Side-chain replacements in a minibinder directed at a Chloroflexia alkaline-shock protein

Target sequence, from the alkaline-shock protein: MTQAAGSVSVAPHVLNNLIALAVREVPGIARLGTSPRARSRLRGDGIALAIGADGVNADCYLVALPDTNLVDLGIAVQATVAAVIRELAGMVVREVNVYIQDVEAANA

Starting minibinder, 85 residues: MSAEERRREIEEILREAQEIARRAAEEARRRAGGDGSIEEETAISIIAQLILIRILKRALSDPSSFSEDTLDFVVRLARAYFGIQ

Backbone model:
């Protein structure tokens, strides 16, 4: 915050990778999911970004670990993604949506 | 730059970043007095520091999961964010 890193710009695919890396580290995440808008050759990347003049929209698709409070998980992921966009990338956050597609089966 | 040289660079940054984050967390706890709440902006800053540290750790343990562009950006961002020369 005390340093002006305004000359550091980020390519959209780098921002996507950064967000995916950060989300995978949130407690309660089993793995990233798959965007339902996947077309032909899309990778199974669970982070969909829309970068516009008014800010960044991020849709995050994930699979949760068993016995995870899903409301708390969603809040933590939203906070994590927002911090990456605002604090690390220096961009405006417009919207962060979290979709929990599945819960991994418990492994006894 | 060689993979070995990049690894050593990240290790040095990580060591400094971890110390900076540890000091920030200690200061935040000291200011809260143990029973006061942490300021929102302070909490967000600490979260961002921890996120970046986790990403750096991932780059050491699983470098193949990073494209060269992403590794370069992460290193440059970490130096700027933590004020590391």
């Amino acid at each position: 915050m005390t340093q002006a890193a305004g000359s550091v710009s980020v390519a959209p695919h780098v921002l996507n990778n950064l967000i995916a890396l950060a989300v995978r580290e949130v407690p309660g995440i089993a793995r990233l999911g798959t965007s339902p808008r996947a077309r032909s050759r899309l990778r199974g990347d669970g982070i969909a970004l829309a970068i516009g003049a008014d800010g960044v929209n991020a849709d995050c698709y994930l699979v949760a670990l068993p016995d995870t409070n899903l409301v708390d998980l969603g809040i933590a992921v939203q906070a994590t993604v927002a911090a990456v966009i605002r604090e690390l990338a220096g961009m405006v956050v417009r919207e962060v949506n979290v979709y929990i597609q599945d819960v991994e089966a418990a492994n006894a | 730059m060689s993979a070995e040289e990049r690894r050593r660079e990240i290790e040095e940054i990580l060591r400094e970043a971890q110390e900076i984050a540890r000091r920030a967390a200690e200061e935040a706890r000291r200011r809260a007095g143990g029973d006061g709440s942490i300021e929102e902006e302070t909490a967000i800053s600490i979260i961002a520091q921890l996120i970046l540290i986790r990403i750096l750790k991932r780059a050491l343990s699983d470098p193949s999961s990073f494209s060269e562009d992403t590794l370069d950006f992460v290193v440059r961002l970490a130096r700027a964010y933590f004020g590391i020369q």

The site comprised two helical stretches of the target, H13 to E25 and A79 to L88, together with its loop residues V8 and V10. Much of this surface was aliphatic, interspersed with polar and charged side chains. All structures and outcomes described here were computed, and none was measured in an experiment. Each mutant was built on and compared with the current lead, which at first was the starting design.

1. With R54A, the binder was predicted to rank above the starting design. The start had no reliable pose, whereas in the mutant A54, on binder helix 2, rested against target E25. Arginine might seem the natural partner for glutamate, but the helices may approach too closely here for a long side chain. R54A was carried forward.

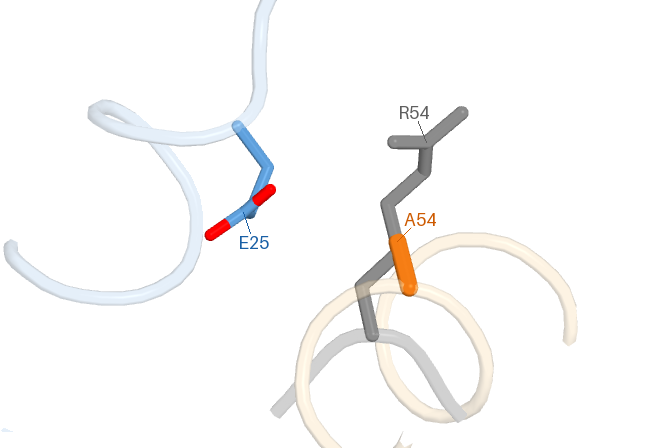
R54A beside target E25, with the old side chain in gray, the new one in orange and the target residue in blue. Here and below, any dashes link polar atoms that lie close in one sampled model; a bond that most other predictions lack is treated as absent in the text.

2. The E41D mutant was predicted to bind about as well as the current lead. On helix 2, E41 had only grazed target R86, and the shorter aspartate made no lasting contact. Binder Y81 also stopped packing against target E87. Neither loss appeared to matter much, and E41 was kept.

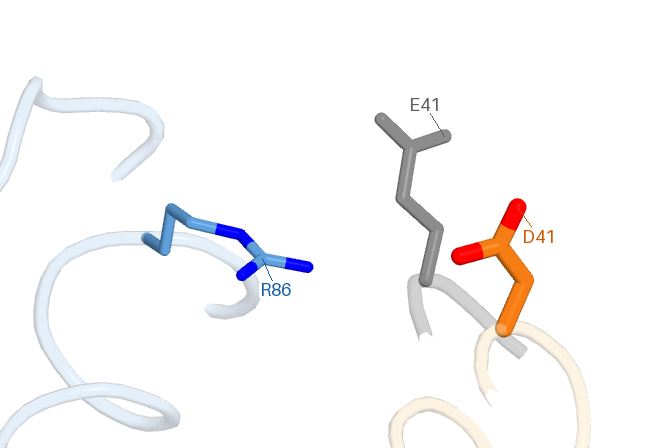
E41D shown with target R86.

3. Introducing F73M into the current lead loosened its predicted grip on the target. F73, on binder helix 3, had lain against target V14 and L18, while the mutant could not be placed with confidence. Methionine is also hydrophobic, but its flexible chain may have fitted this patch less well than the ring. The replacement was dropped.

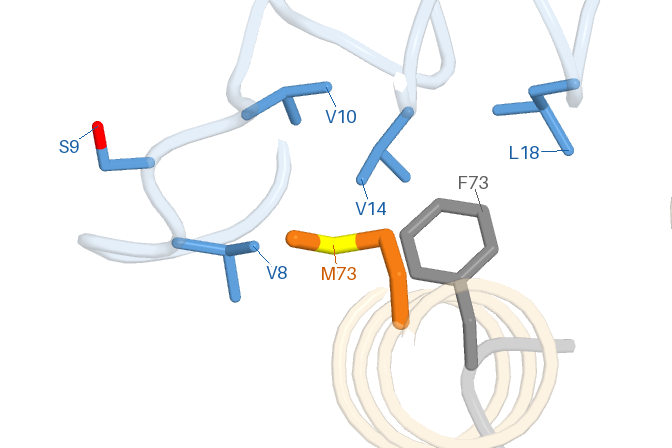
F73M with target V8, S9, V10, V14 and L18.

4. With L77M, the binder ranked alongside the current lead in the predictions. On helix 3, L77 had touched target L88, and methionine reached both L18 and L88. Meanwhile, binder I55 lost contact with target A22. The gain and loss may have offset each other, and L77 was retained.

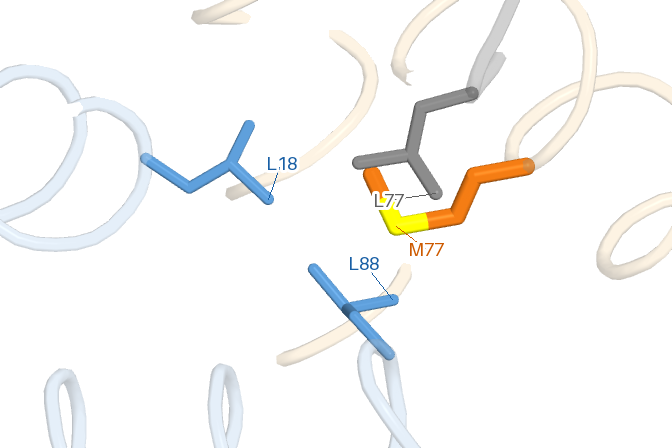
L77M with target L18 and L88.

5. For the R58E mutant, the computed binding was weaker than for the current lead. R58, on helix 2, had formed a salt bridge with target E25, and no dependable pose remained after the replacement. Reversing the charge probably turned an attraction into a repulsion. The lead kept R58.

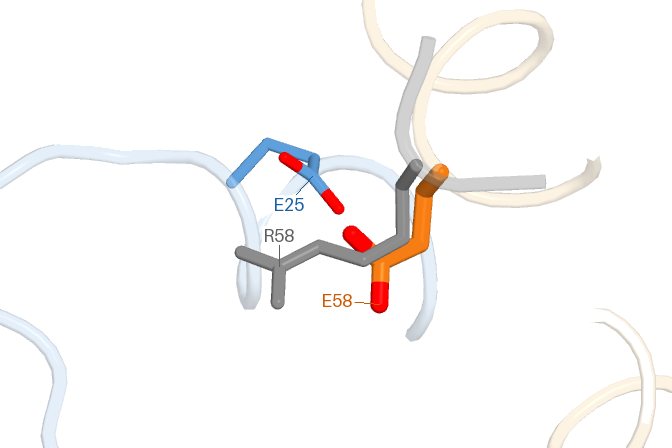
R58E beside target E25.

6. Placing A54E in the current lead weakened its modelled hold on the target. Alanine had sat against target E25, whereas the glutamate mutant had no well-defined pose. Like charges may have contributed, but arginine had also fared worse than alanine here, so size was the simpler common explanation. A54 stayed.

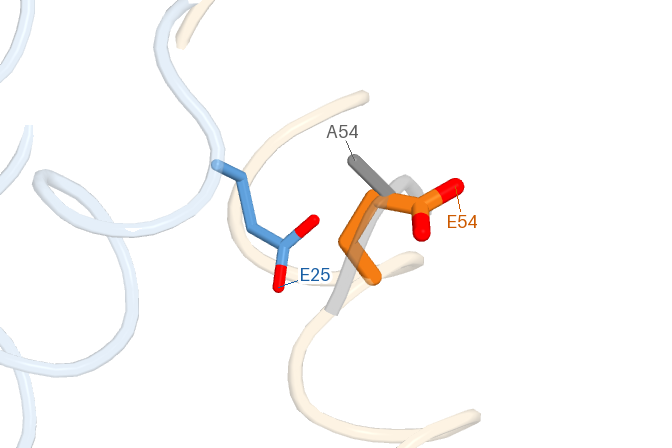
A54E beside target E25.

7. With I51M, the binder was predicted to fall below the current lead. From helix 2, I51 had contacted target A22, T80 and V84, spanning both helices of the site. The mutant's placement was uncertain, which suggested that compact, branched isoleucine filled this groove better than flexible methionine. I51 was retained.

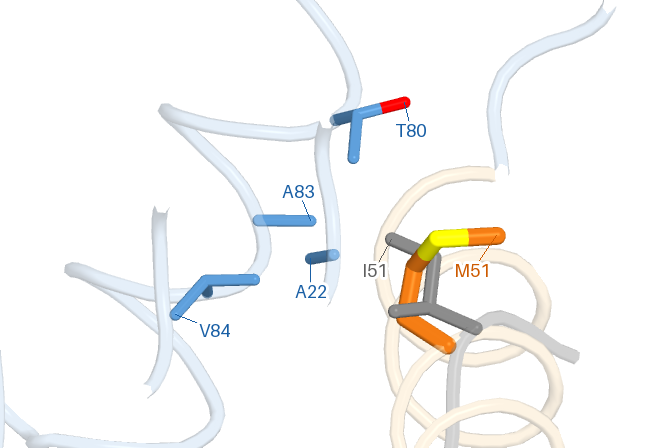
I51M among target A22, T80, A83 and V84.

8. The D69E mutant was predicted to bind better than the current lead. D69, on helix 3, had made no persistent contact, whereas E69 hydrogen-bonded to target H13 and lay against H13 and V14. Since the charge was unchanged, the benefit probably came from the reach of the extra methylene group. The lead became R54A + D69E.

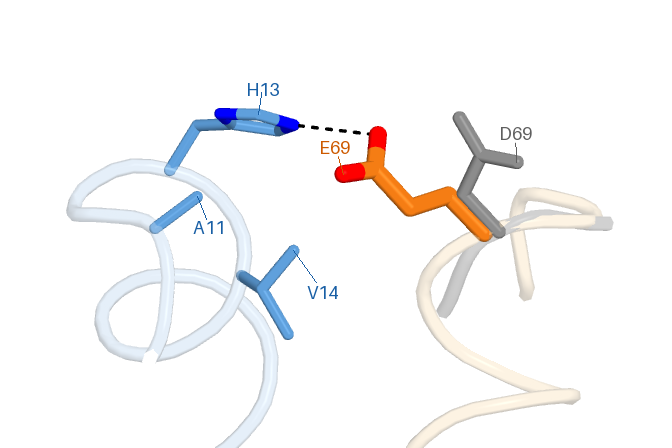
D69E with target A11, H13 and V14, the old binder superimposed on the new pose.

9. Grafting T70K onto the current lead loosened its computed grip. T70, on helix 3, had hydrogen-bonded to target N17, and lysine instead leaned on target L21. The neighbouring binder residue E69 lost its contacts with target H13 and V14, although binder I44 gained one with target A83. The new packing apparently did not make up for the lost hydrogen bonds, and T70 was kept.

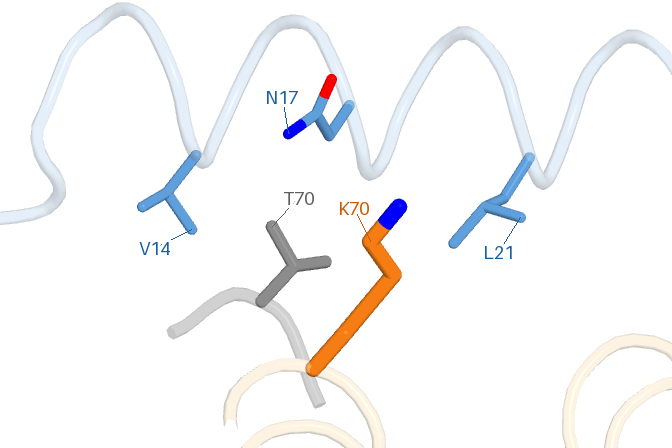
T70K with target V14, N17 and L21.

10. With Y81K, the binder was expected to rank level with the current lead. Y81, on helix 3, had packed against target E87 and L88. Lysine exchanged this for a salt bridge with E87, while binder I44 gained contact with target A83. Charge pairing seemed a roughly even trade for aromatic packing, and the lead kept Y81.

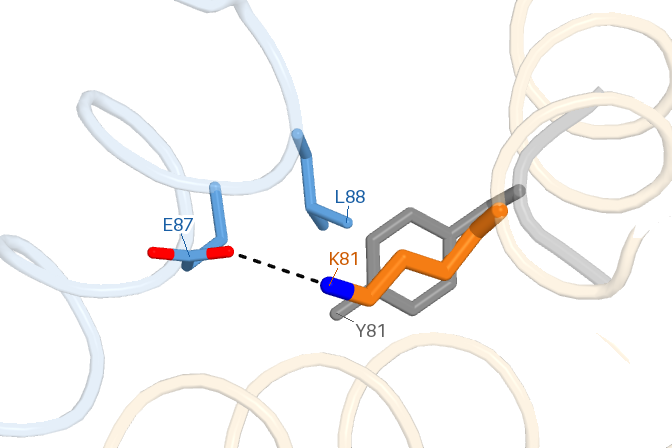
Y81K with target E87 and L88.

11. The R58E mutant, now made in the lead carrying D69E, was again predicted to bind worse. This time a pose was obtained, and it put E58 near the like-charged target E25 in place of the salt bridge, supporting repulsion as the cause. Binder I55 and E69 also lost packing against target A22 and H13, respectively, while binder F73 gained contact with target L18. The replacement was not adopted.

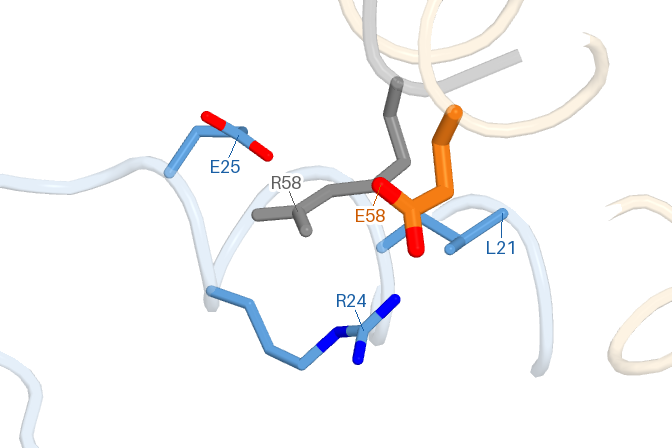
R58E with target L21, R24 and E25.

12. Introducing I47L into the current lead greatly strengthened its predicted grip. On helix 2, I47 had merely brushed target A83, whereas leucine settled against both A79 and A83. The two side chains are isomers, but leucine branches farther from the backbone, which plausibly brought its methyl groups onto the shallow surface formed by these alanines. I47L was carried forward.

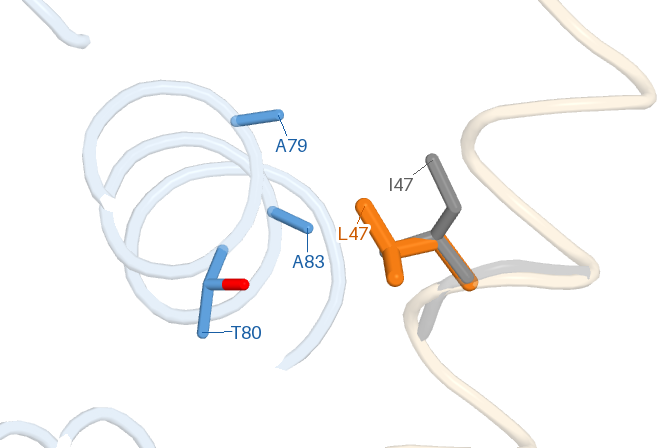
I47L with target A79, T80 and A83.

13. With I44M, the binder was predicted to rank above the current lead. I44, a helical turn from L47, had contacted target E87. Methionine kept that contact and extended over target A82 and A83, though binder F73 lost touch with target V8. A longer, unbranched chain seemed suited to reaching these small residues. I44M joined the lead.

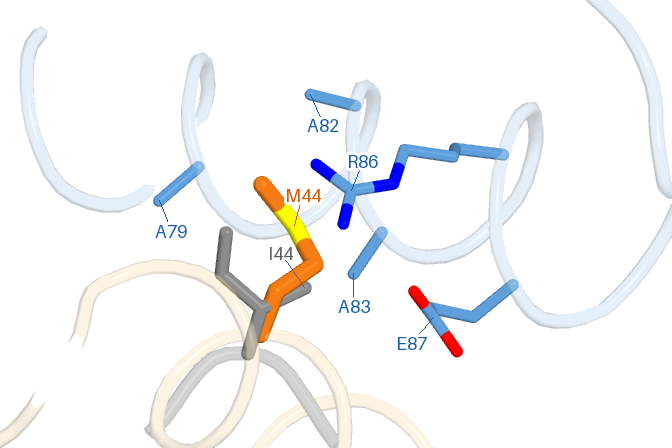
I44M with target A79, A82, A83, R86 and E87.

14. For the V74N mutant, the modelled binding was far weaker than for the current lead. On helix 3, V74 had only skimmed target L21, and asparagine made similarly faint contact with L18 and L21. Binder R58 lost its packing against target E25, and binder Y81 its hydrogen bond to target E87. The local contacts did not explain so large a drop, although asparagine might sit poorly in a helix beside leucines. V74 was retained.

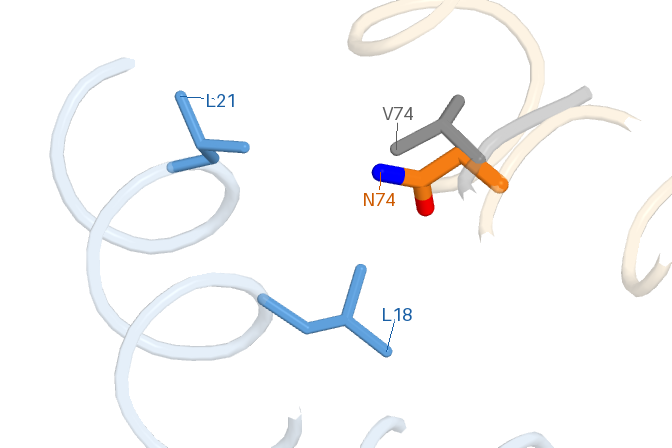
V74N with target L18 and L21.

15. Grafting A48L onto the current lead sharply loosened its predicted hold. A48, on helix 2, had nestled against target E87 and L88. With leucine the binder shifted, and L48 met target A83 instead. Binder M44 lost target E87, binder L47 lost target A79 and A83, and binder R58 came near the like-charged target R24. Leucine was probably too bulky for the original arrangement, and A48 stayed.

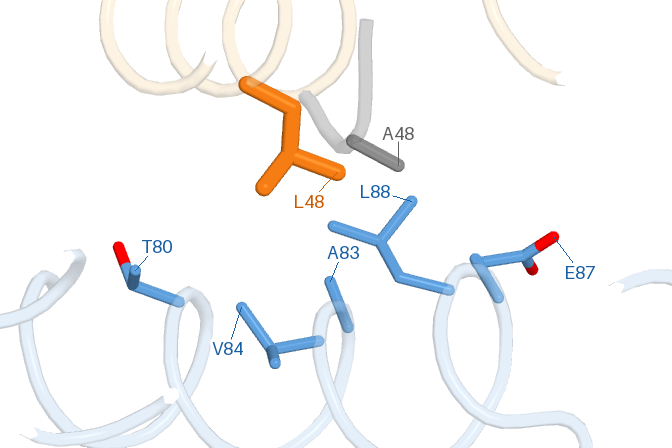
A48L among target T80, A83, V84, E87 and L88.

16. With F73A, the binder was computed to rank above the current lead. The ring had rested on target V14, which alanine scarcely reached, and binder L77 lost contact with target L88. The contacts therefore did not account for the gain. Methionine had fared worse here in an earlier lead, so neither a need for a ring nor a simple size trend fitted both results. F73A was carried forward.

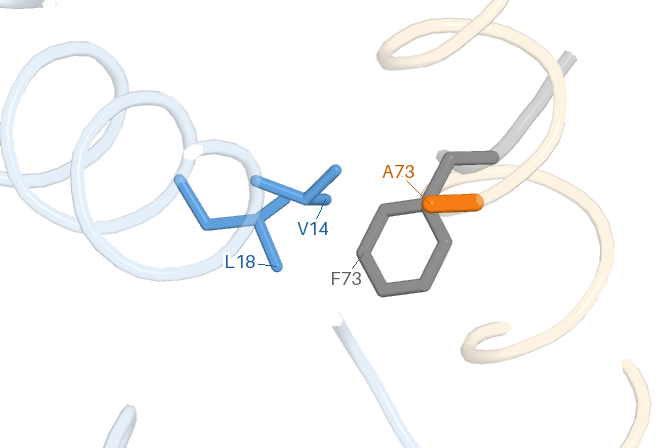
F73A with target V14 and L18.

17. The V74R mutant was predicted to bind far worse than the current lead. V74 had made only glancing contact with target L18, yet arginine left no reliable pose. Together with V74N, this suggested that polar or charged groups were poorly tolerated near the target's leucines, or that valine supported the binder's own fold. The replacement was dropped.

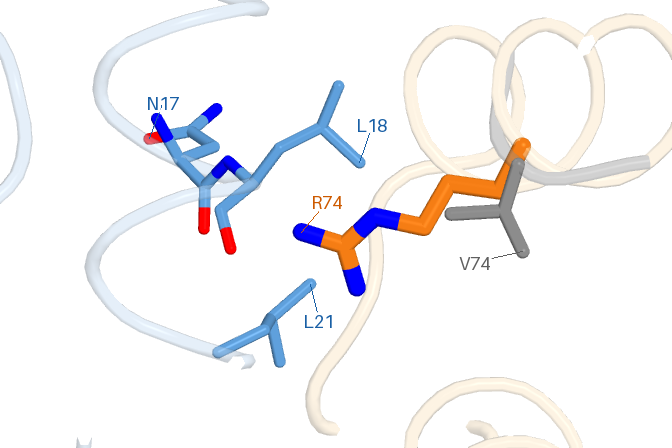
V74R with target N17, L18 and L21, the mutant superimposed on the earlier design's pose.

The best design of the series carried I44M + I47L + R54A + D69E + F73A. It was predicted to bind far better than the start, and its interface was modelled with confidence.

Final sequence: MSAEERRREIEEILREAQEIARRAAEEARRRAGGDGSIEEETAMSILAQLILIAILKRALSDPSSFSEETLDAVVRLARAYFGIQ

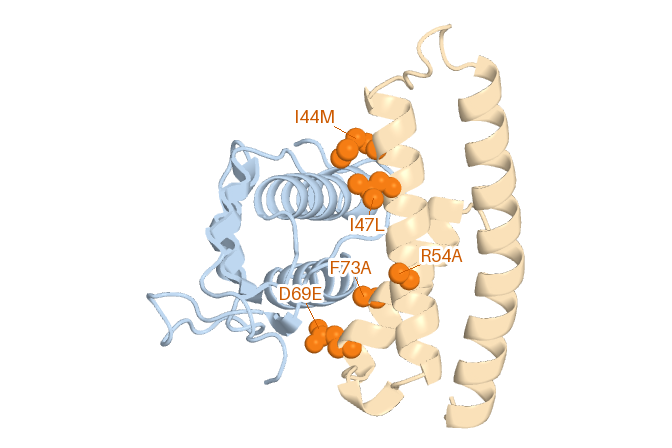
The final complex, with the target in pale blue, the binder in pale orange and the side chains that differ from the start as orange spheres.

On binder helix 2, the predictions favored hydrophobic side chains matched in shape to the target. M44 and L47 covered the alanine-rich patch around target A83, and branched I51 spanned target A22, T80 and V84. Binder L52 met target L88, and binder I55 met target L21 and A22, with the loop residue F66 also against L21. Alanine was preferred at binder positions 48 and 54, where room appeared scarce, and R58 supplied a positive partner for target E25.

On binder helix 3, the predictions favored polar side chains of suitable length, with E69 reaching target H13 and T70 bonding to target N17. Alanine was preferred at position 73 and valine at 74, despite little direct contact. Position 77, finally against target V8 and L18, accepted leucine or methionine, and position 81 engaged target E87 as either tyrosine or lysine. The predictions disfavored bulk at binder positions 48 and 54, negative charge at 58, methionine at 51 or 73, lysine at 70, and polar or charged side chains at 74.